# A minibinder against a cyanobacterial DUF2550 protein

The starting design is a 69-residue, two-helix minibinder, and its target is a DUF2550 domain-containing protein from Cyanophyceae.

Target sequence: MERGLLWLPLLVVFFWLAWSGWNEYQKIESYKRWAEQFERHKYDIYAVLGQKGDRLTWGRPTRKDPLDIQTVTFQDIARIRFRIDSTFFDAKDAEFPLNAKKISLELVLKTGEMPSIRFTDIDIAAAWYRFLSDRLDAL

Starting design: QSSRKERIFRIISKIYKINAKIAKELQEKVKKKKDDNPDDGNPEKFLVPYIIRFLRNFTLFVAVFLLDV

Predicted structure:
Amino acid sequence: MERGLLWLPLLVVFFWLAWSGWNEYQKIESYKRWAEQFERHKYDIYAVLGQKGDRLTWGRPTRKDPLDIQTVTFQDIARIRFRIDSTFFDAKDAEFPLNAKKISLELVLKTGEMPSIRFTDIDIAAAWYRFLSDRLDAL
Amino acid sequence: QSSRKERIFRIISKIYKINAKIAKELQEKVKKKKDDNPDDGNPEKFLVPYIIRFLRNFTLFVAVFLLDV
Repeated sequence: MERGLLWLPLLVVFFWLAWSGWNEYQKIESYKRWAEQFERHKYDIYAVLGQKGDRLTWGRPTRKDPLDIQTVTFQDIARIRFRIDSTFFDAKDAEFPLNAKKISLELVLKTGEMPSIRFTDIDIAAAWYRFLSDRLDAL
Repeated sequence: QSSRKERIFRIISKIYKINAKIAKELQEKVKKKKDDNPDDGNPEKFLVPYIIRFLRNFTLFVAVFLLDV
């Protein structure tokens, strides 16, 4: 067994991966239950997001209920900015870069606050940006 | 024995092929579901990297274990 010690670090990584995958699975299953109350909803490692009626709710995913939940109405939002890395895009029809590293929606509230909702996928973020922009335009 | 090493290499090759097929099928399923649901995204897509890394690590573990023993 002296030569068998080379596989021990691989075994540790194996169990670490299993544990990490199980944790992510639990977050996703908790999200699915939380999402049932919403008409449109999104899971991301950075944030869960939901919309119902004129309300937008988001929070930090956990294996249980989301933490740091915030809710705003569309009437409370002055405008939405689509931020990709260091660049802001205000036009919903604009072409967006495909290789973005940091993608977020900034909600500019009428109170002056600017909460941000981060995404991993630019296509999903763009779809939400267009949806929310359309709802604001209809007010 | 060289016969043993040949059998081990055949086992590892078979595992690698099975894992590659599984990884391809998972990525295709996630891509298809994303195309159908552009707003929600497929939350199971965040499991795929763990599954793929798990399968790759499992194949490497088997290779090192069998050849080292």

The binder's second helix lies along the target's largely hydrophobic N-terminal helix, with binder Phe46 reaching target Tyr43 and Ile45. The connecting loop sits by target Arg40 and Trp128, while Lys34 in the binder's first helix pairs with target Asp121 and Asp123.

All structures and binding effects here are inferred by computation, not observed. Each candidate is compared with the parent sequence, the best design so far. Residues belong to the binder unless labelled as the target's.

## Pro43Thr + Phe46Gln + Phe65Leu

With these replacements, the target is predicted to find the binder a looser partner. In the second helix, Thr43 and Leu65 retain their predecessors' contacts. Phe46 touches target Glu24, Tyr43, Asp44, Ile45 and Thr120, whereas glutamine keeps only the tyrosine. Losing that broad aromatic surface is a likely cause.

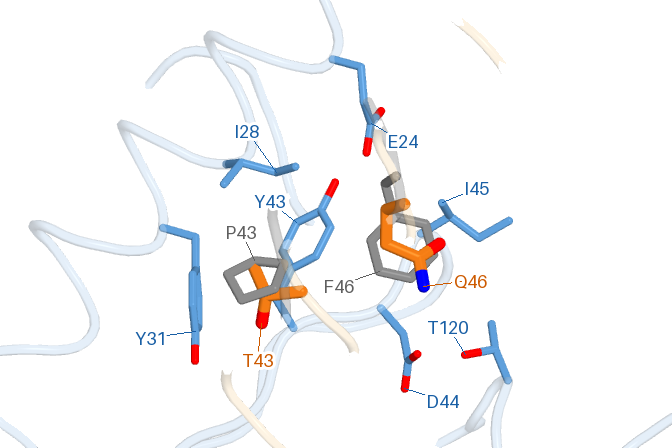
Phe46Gln and Pro43Thr by target Ile28, Tyr43 and Ile45, with old side chains gray, new ones orange and target residues blue. The close-ups each come from a single predicted structure, whose polar contacts are dashed; the text counts only contacts that most of the models share.

## Glu44Leu + Lys45Arg + Arg53Ala

Here's what this set does: it raises predicted affinity, and it is carried forward. Early in the second helix, Leu44 trades a salt bridge to target Lys32 for nonpolar contact with target Tyr25 and Ile28. Arg45 exchanges a salt bridge to target Asp121 for a hydrogen bond to target Thr120, and Ala53 still touches target Leu17. Burying hydrophobic surface may outweigh the lost charge pairs.

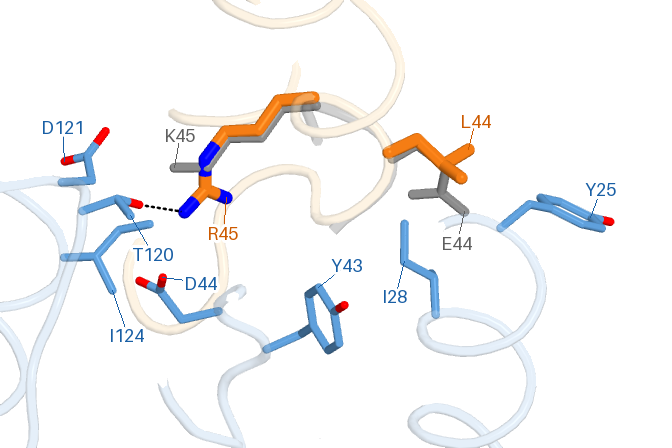
Lys45Arg and Glu44Leu by target Tyr25, Ile28, Thr120 and Asp121.

## Phe46Asp + Asn57His + Leu60Phe

Against the parent sequence, this candidate is predicted to bind far more weakly. No reliable placement emerges, so its contacts are unknown. A short acid replacing the Phe46 ring is one suspect, though larger side chains beside target Phe14 and Leu10 may also interfere.

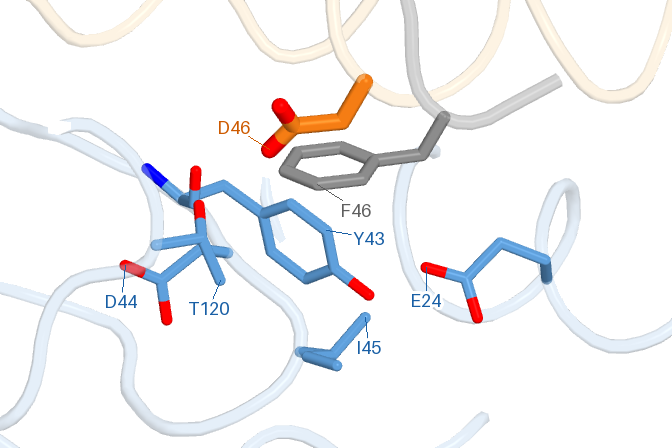
Phe46Asp by target Glu24, Tyr43 and Asp44.

## Asp39Met + Asn57Leu + Phe61Leu

Introducing these replacements leaves computed affinity about unchanged. In the loop, Met39 gives up a salt bridge to target Arg40 but lies against that residue and target Ala127, Trp128 and Phe131. Leu57 and Leu61 stay on the target helix. Leu44 loses target Tyr25 and Arg45 loses its hydrogen bond, possibly offsetting the new packing.

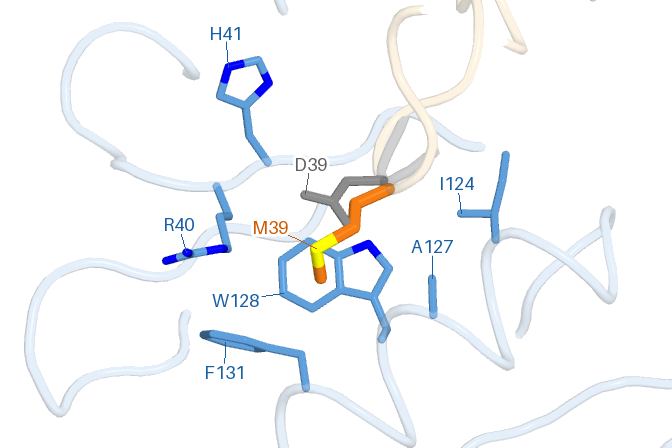
Asp39Met by target Arg40, Trp128 and Phe131.

## Asp40Trp + Arg45Ile + Tyr50Thr + Leu60Trp

If these four are built in, the target is expected to find the binder a far looser partner. The complex cannot be modelled with confidence. In the parent sequence, Asp40 hydrogen-bonds to target Tyr31 and Tyr43, and Tyr50 covers target Ser20, Gly21 and Glu24. Removing that ring while adding two bulky tryptophans may spoil the fit.

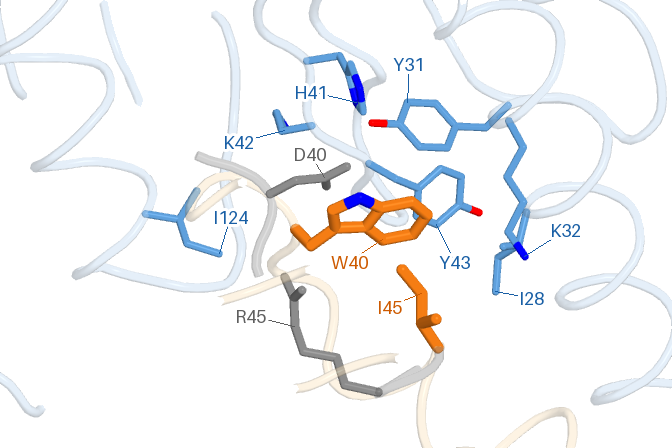
Asp40Trp and Arg45Ile by target Tyr31, His41 and Tyr43.

## Ser13Glu + Asp39Met + Asn57Val + Phe61Leu

This combination raises predicted affinity and becomes the parent sequence. Met39 again reaches the patch around target Trp128, keeping the backbone hydrogen bond, and Leu61 shifts from target Trp7 toward target Phe14. Val57 loses asparagine's hydrogen bond but touches target Leu17 as well as target Val13 and Phe14.

Only Val57 and Glu13 distinguish this from the earlier Met39 candidate. Since Glu13 makes no lasting target contact, valine's fit on this nonpolar stretch is the more direct explanation, though it is not isolated.

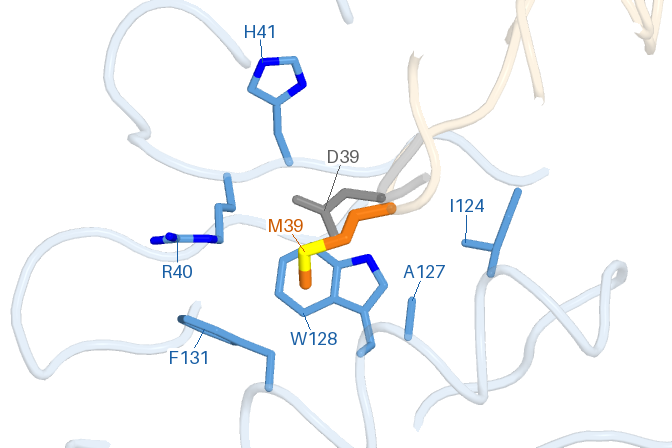
Asp39Met by target Ala127, Trp128 and Phe131.

## Lys21Glu + Lys34Arg + Asp40Gln

This candidate and the parent sequence are predicted to bind about equally. Arg34 preserves the salt bridges to target Asp121 and Asp123, and Glu21 is off the interface. Gln40 loses aspartate's hydrogen bonds, perhaps balanced by Arg45 engaging target Asp44 and Thr120.

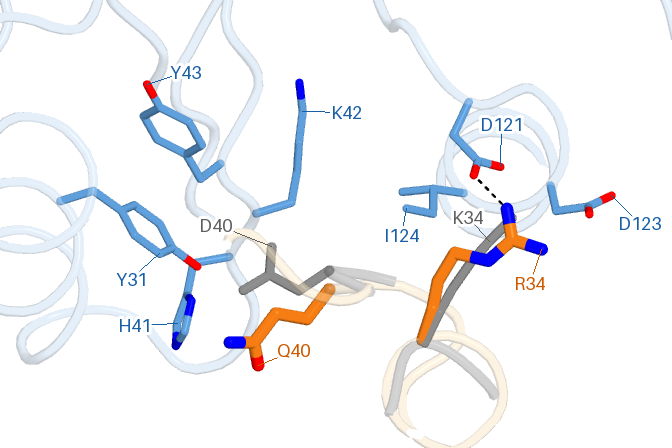
Asp40Gln and Lys34Arg by target His41, Asp121 and Asp123.

## Arg45Asp + Leu47Trp + Val64Trp

Introducing this set sharply decreases predicted affinity, leaving no trustworthy binding geometry. Leu47 normally fits against target Glu24, Tyr25 and Ile28, and Val64 against target Trp7. Tryptophan may be too large at either site, while Asp45 would put negative charge near target Asp44 and Asp121.

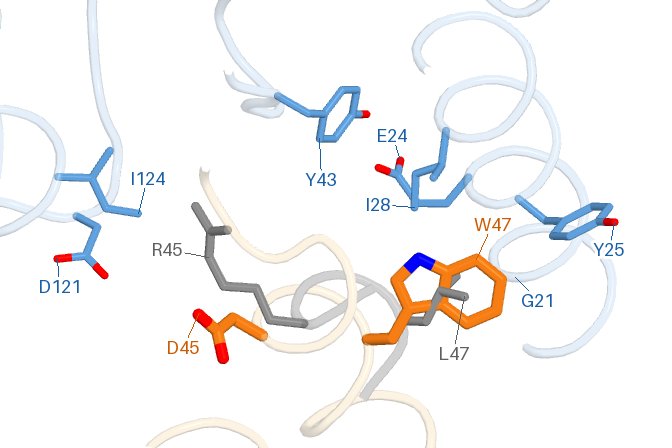
Leu47Trp and Arg45Asp by target Tyr25, Ile28 and Asp121.

## Arg45Ile + Leu47Val + Val64Ile

With these replacements, the target is predicted to find the binder much the same partner. Ile45 gives up only glancing contacts, the shorter Val47 loses target Ile28, and Ile64 stays on target Trp7. New packing elsewhere, including Phe54 against target Leu17, may compensate.

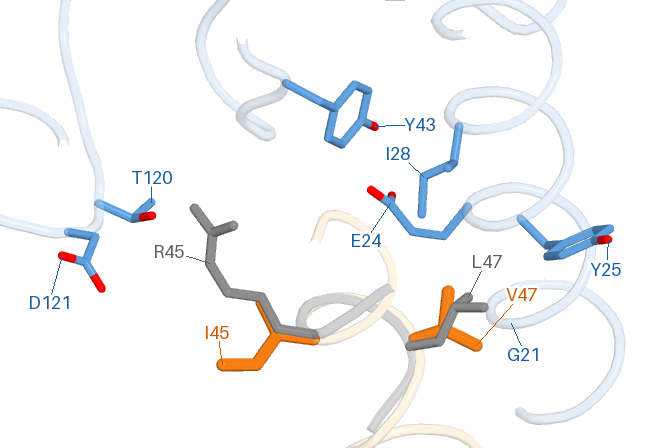
Leu47Val and Arg45Ile by target Glu24, Tyr25, Ile28 and Thr120.

## Asp35Glu + Asp40Gln + Asn42Ser

Here's what these replacements in and beside the loop do: they raise computed affinity, and all are carried forward. Positions 35 and 42 have no steady target contact before or after. Gln40 drops aspartate's hydrogen bonds and rests on target His41, while Arg45 gains a salt bridge to target Asp44 and a hydrogen bond to target Thr120. The earlier Gln40 candidate gains those too without improving, so the contacts do not explain the result.

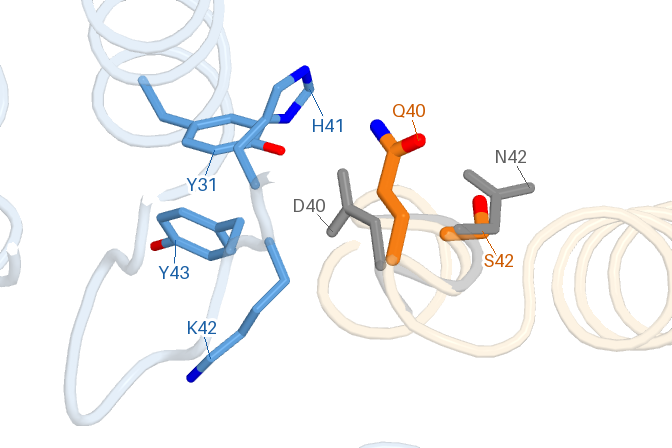
Asp40Gln and Asn42Ser by target Tyr31, His41 and Lys42.

## Ser3Glu + Leu26Phe + Asp68Asn

Set against the new parent sequence, this candidate is predicted to bind about the same. The first-helix replacements lie off the interface. Near the C-terminus, Asn68 turns a salt bridge with target Arg3 into a hydrogen bond, suggesting that a neutral polar group suffices.

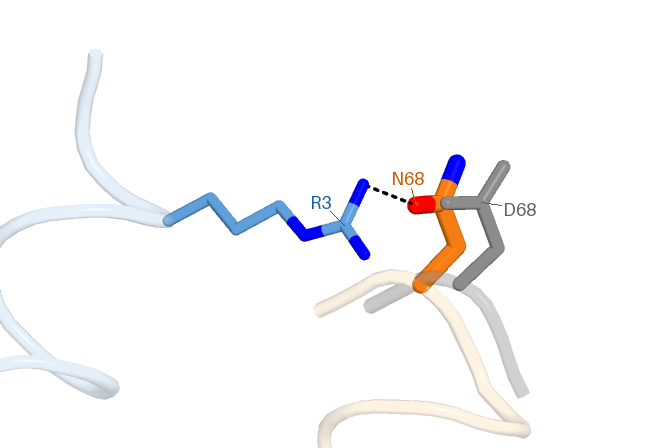
Asp68Asn by target Arg3.

## Gln27Glu + Phe58His + Asp68Asn

Introducing these three leaves modelled affinity essentially unchanged. Glu27 does not engage the target, and Asn68 repeats its hydrogen bond. His58 keeps phenylalanine's contact with target Phe14, so a smaller, more polar ring seems acceptable here.

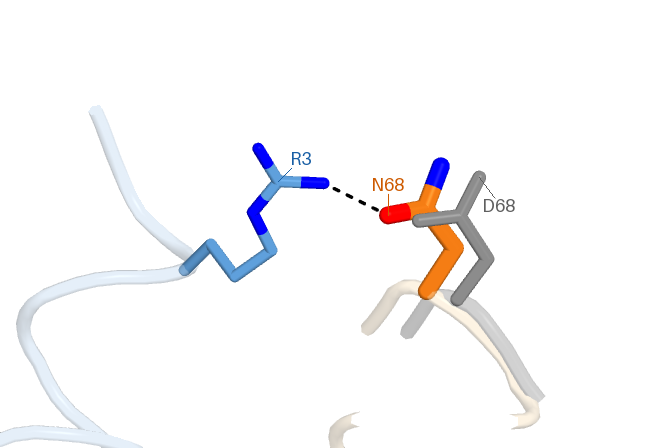
Asp68Asn alongside target Arg3.

## Met39Asp + Leu47Val + Ala53Arg

If these are built in, the target is expected to find the binder a similar partner. Asp39 trades methionine's packing for the original salt bridge to target Arg40, plausibly an even exchange. Val47 again loses target Ile28, and Arg53 touches target Leu17 as alanine does.

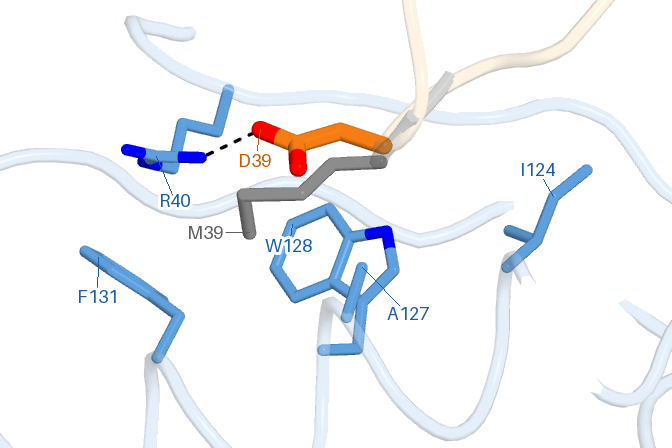
Met39Asp by target Arg40, Trp128 and Phe131.

## Gly41Leu + Phe46Leu + Phe54Ile

This set greatly lowers predicted affinity. Leu46 touches target Ile28 and Tyr43 but loses target Glu24, Asp44, Ile45 and Thr120, and the Arg45 salt bridge disappears. Ile54 keeps target Phe14 while shifting from target Ala18 to target Leu17. Aliphatic side chains may be poor substitutes for these rings. Leu41 gains packing against target Ile124, but removing glycine could also strain the loop.

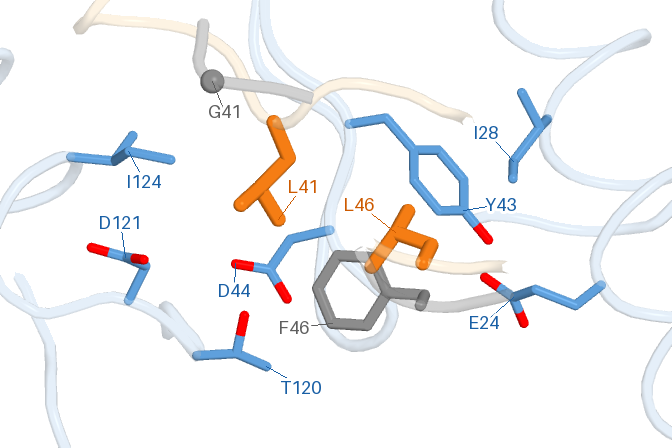
Phe46Leu and Gly41Leu by target Ile28, Tyr43 and Ile124.

## Arg45Glu + Phe58His + Val69Gln

This candidate and the parent sequence bind about equally in the prediction. Glu45 loses arginine's polar contacts and sits near the like-charged target Asp121. His58 stays on target Phe14, and the terminal Gln69 lets go of target Leu6. The contacts do not show why these losses cost so little.

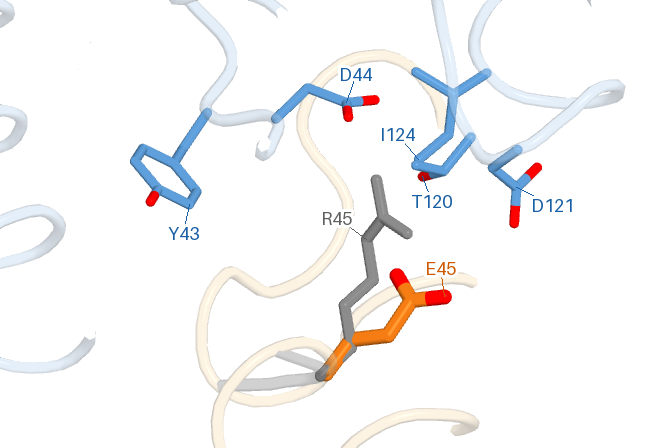
Arg45Glu by target Asp44, Thr120 and Asp121.

## Phe46Asp + Leu47Ala + Phe54Leu + Leu60Tyr

Introducing these four decreases computed affinity by a wide margin. Asp46 hydrogen-bonds to the backbone of target Ile45 but loses target Glu24, Tyr43 and Thr120. Ala47 only grazes target Glu24, and Tyr60 leaves target Leu10. Although Leu54 remains in contact, thinner hydrophobic packing along the helix probably explains the drop.

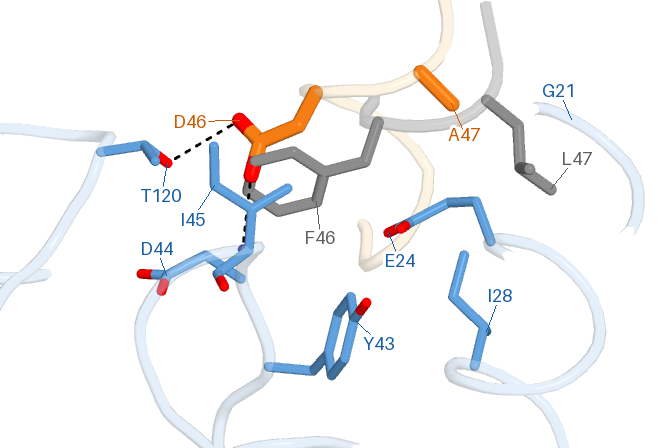
Phe46Asp and Leu47Ala by target Glu24, Ile28, Tyr43 and Ile45.

## Met39Asp + Arg45Glu + Val57Leu + Leu61Phe

With these replacements, the target is predicted to find the binder a looser partner. Asp39 again swaps packing for a salt bridge, and Glu45 again approaches target Asp121. Leu57 loses target Leu17, and Phe61 loses target Leu10 and Phe14. Each acid is tolerated in an earlier candidate, so the cause may be poorer helix packing or several small costs adding up.

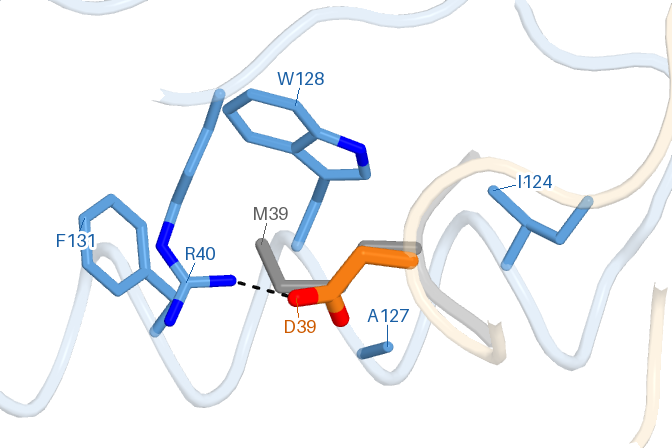
Met39Asp by target Arg40, Ala127 and Trp128.

## The resulting design

The best design is the Asp35Glu + Asp40Gln + Asn42Ser candidate, which inherits Glu44Leu + Lys45Arg + Arg53Ala and Ser13Glu + Asp39Met + Asn57Val + Phe61Leu. It is predicted to bind far better than the starting design, with a confidently modelled interface.

Final sequence: QSSRKERIFRIIEKIYKINAKIAKELQEKVKKKKEDNPMQGSPLRFLVPYIIAFLRVFTLLVAVFLLDV

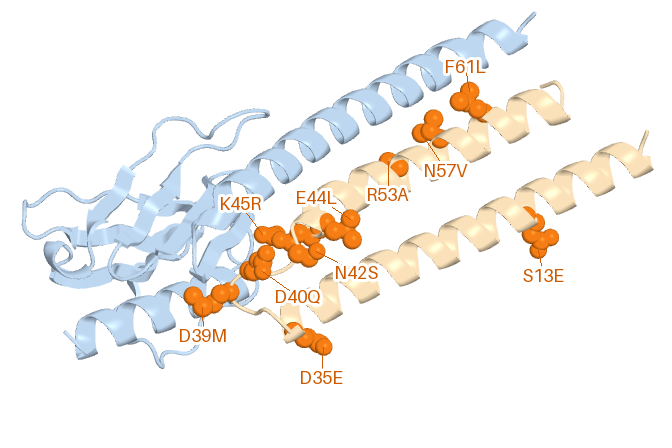
The final complex, with the target pale blue, the binder pale orange and side chains that differ from the start as orange spheres.

## What this target wants from a binder

The predictions favor a continuous hydrophobic face on the second helix. It begins with aromatic Phe46 against target Tyr43 and Ile45, followed by leucine or valine at 47 and the rings of Tyr50 and Phe54. Compact aliphatic Val57, Leu60 and Leu61 then cover the stretch from target Trp7 to target Leu17. Every candidate lacking Phe46 fares worse, although none changes it alone.

Around this face, the favored design has a positive charge at 34 for target Asp121 and Asp123, methionine at 39 by target Trp128, glutamine at 40 and arginine at 45 by target Asp44. Positions 39, 45, 53, 58 and 68 appear to accept alternatives.

The predictions argue against combinations that shrink or add polarity at 46, remove the rings at 50 or 54, or place large aromatics at 40, 47, 60 or 64.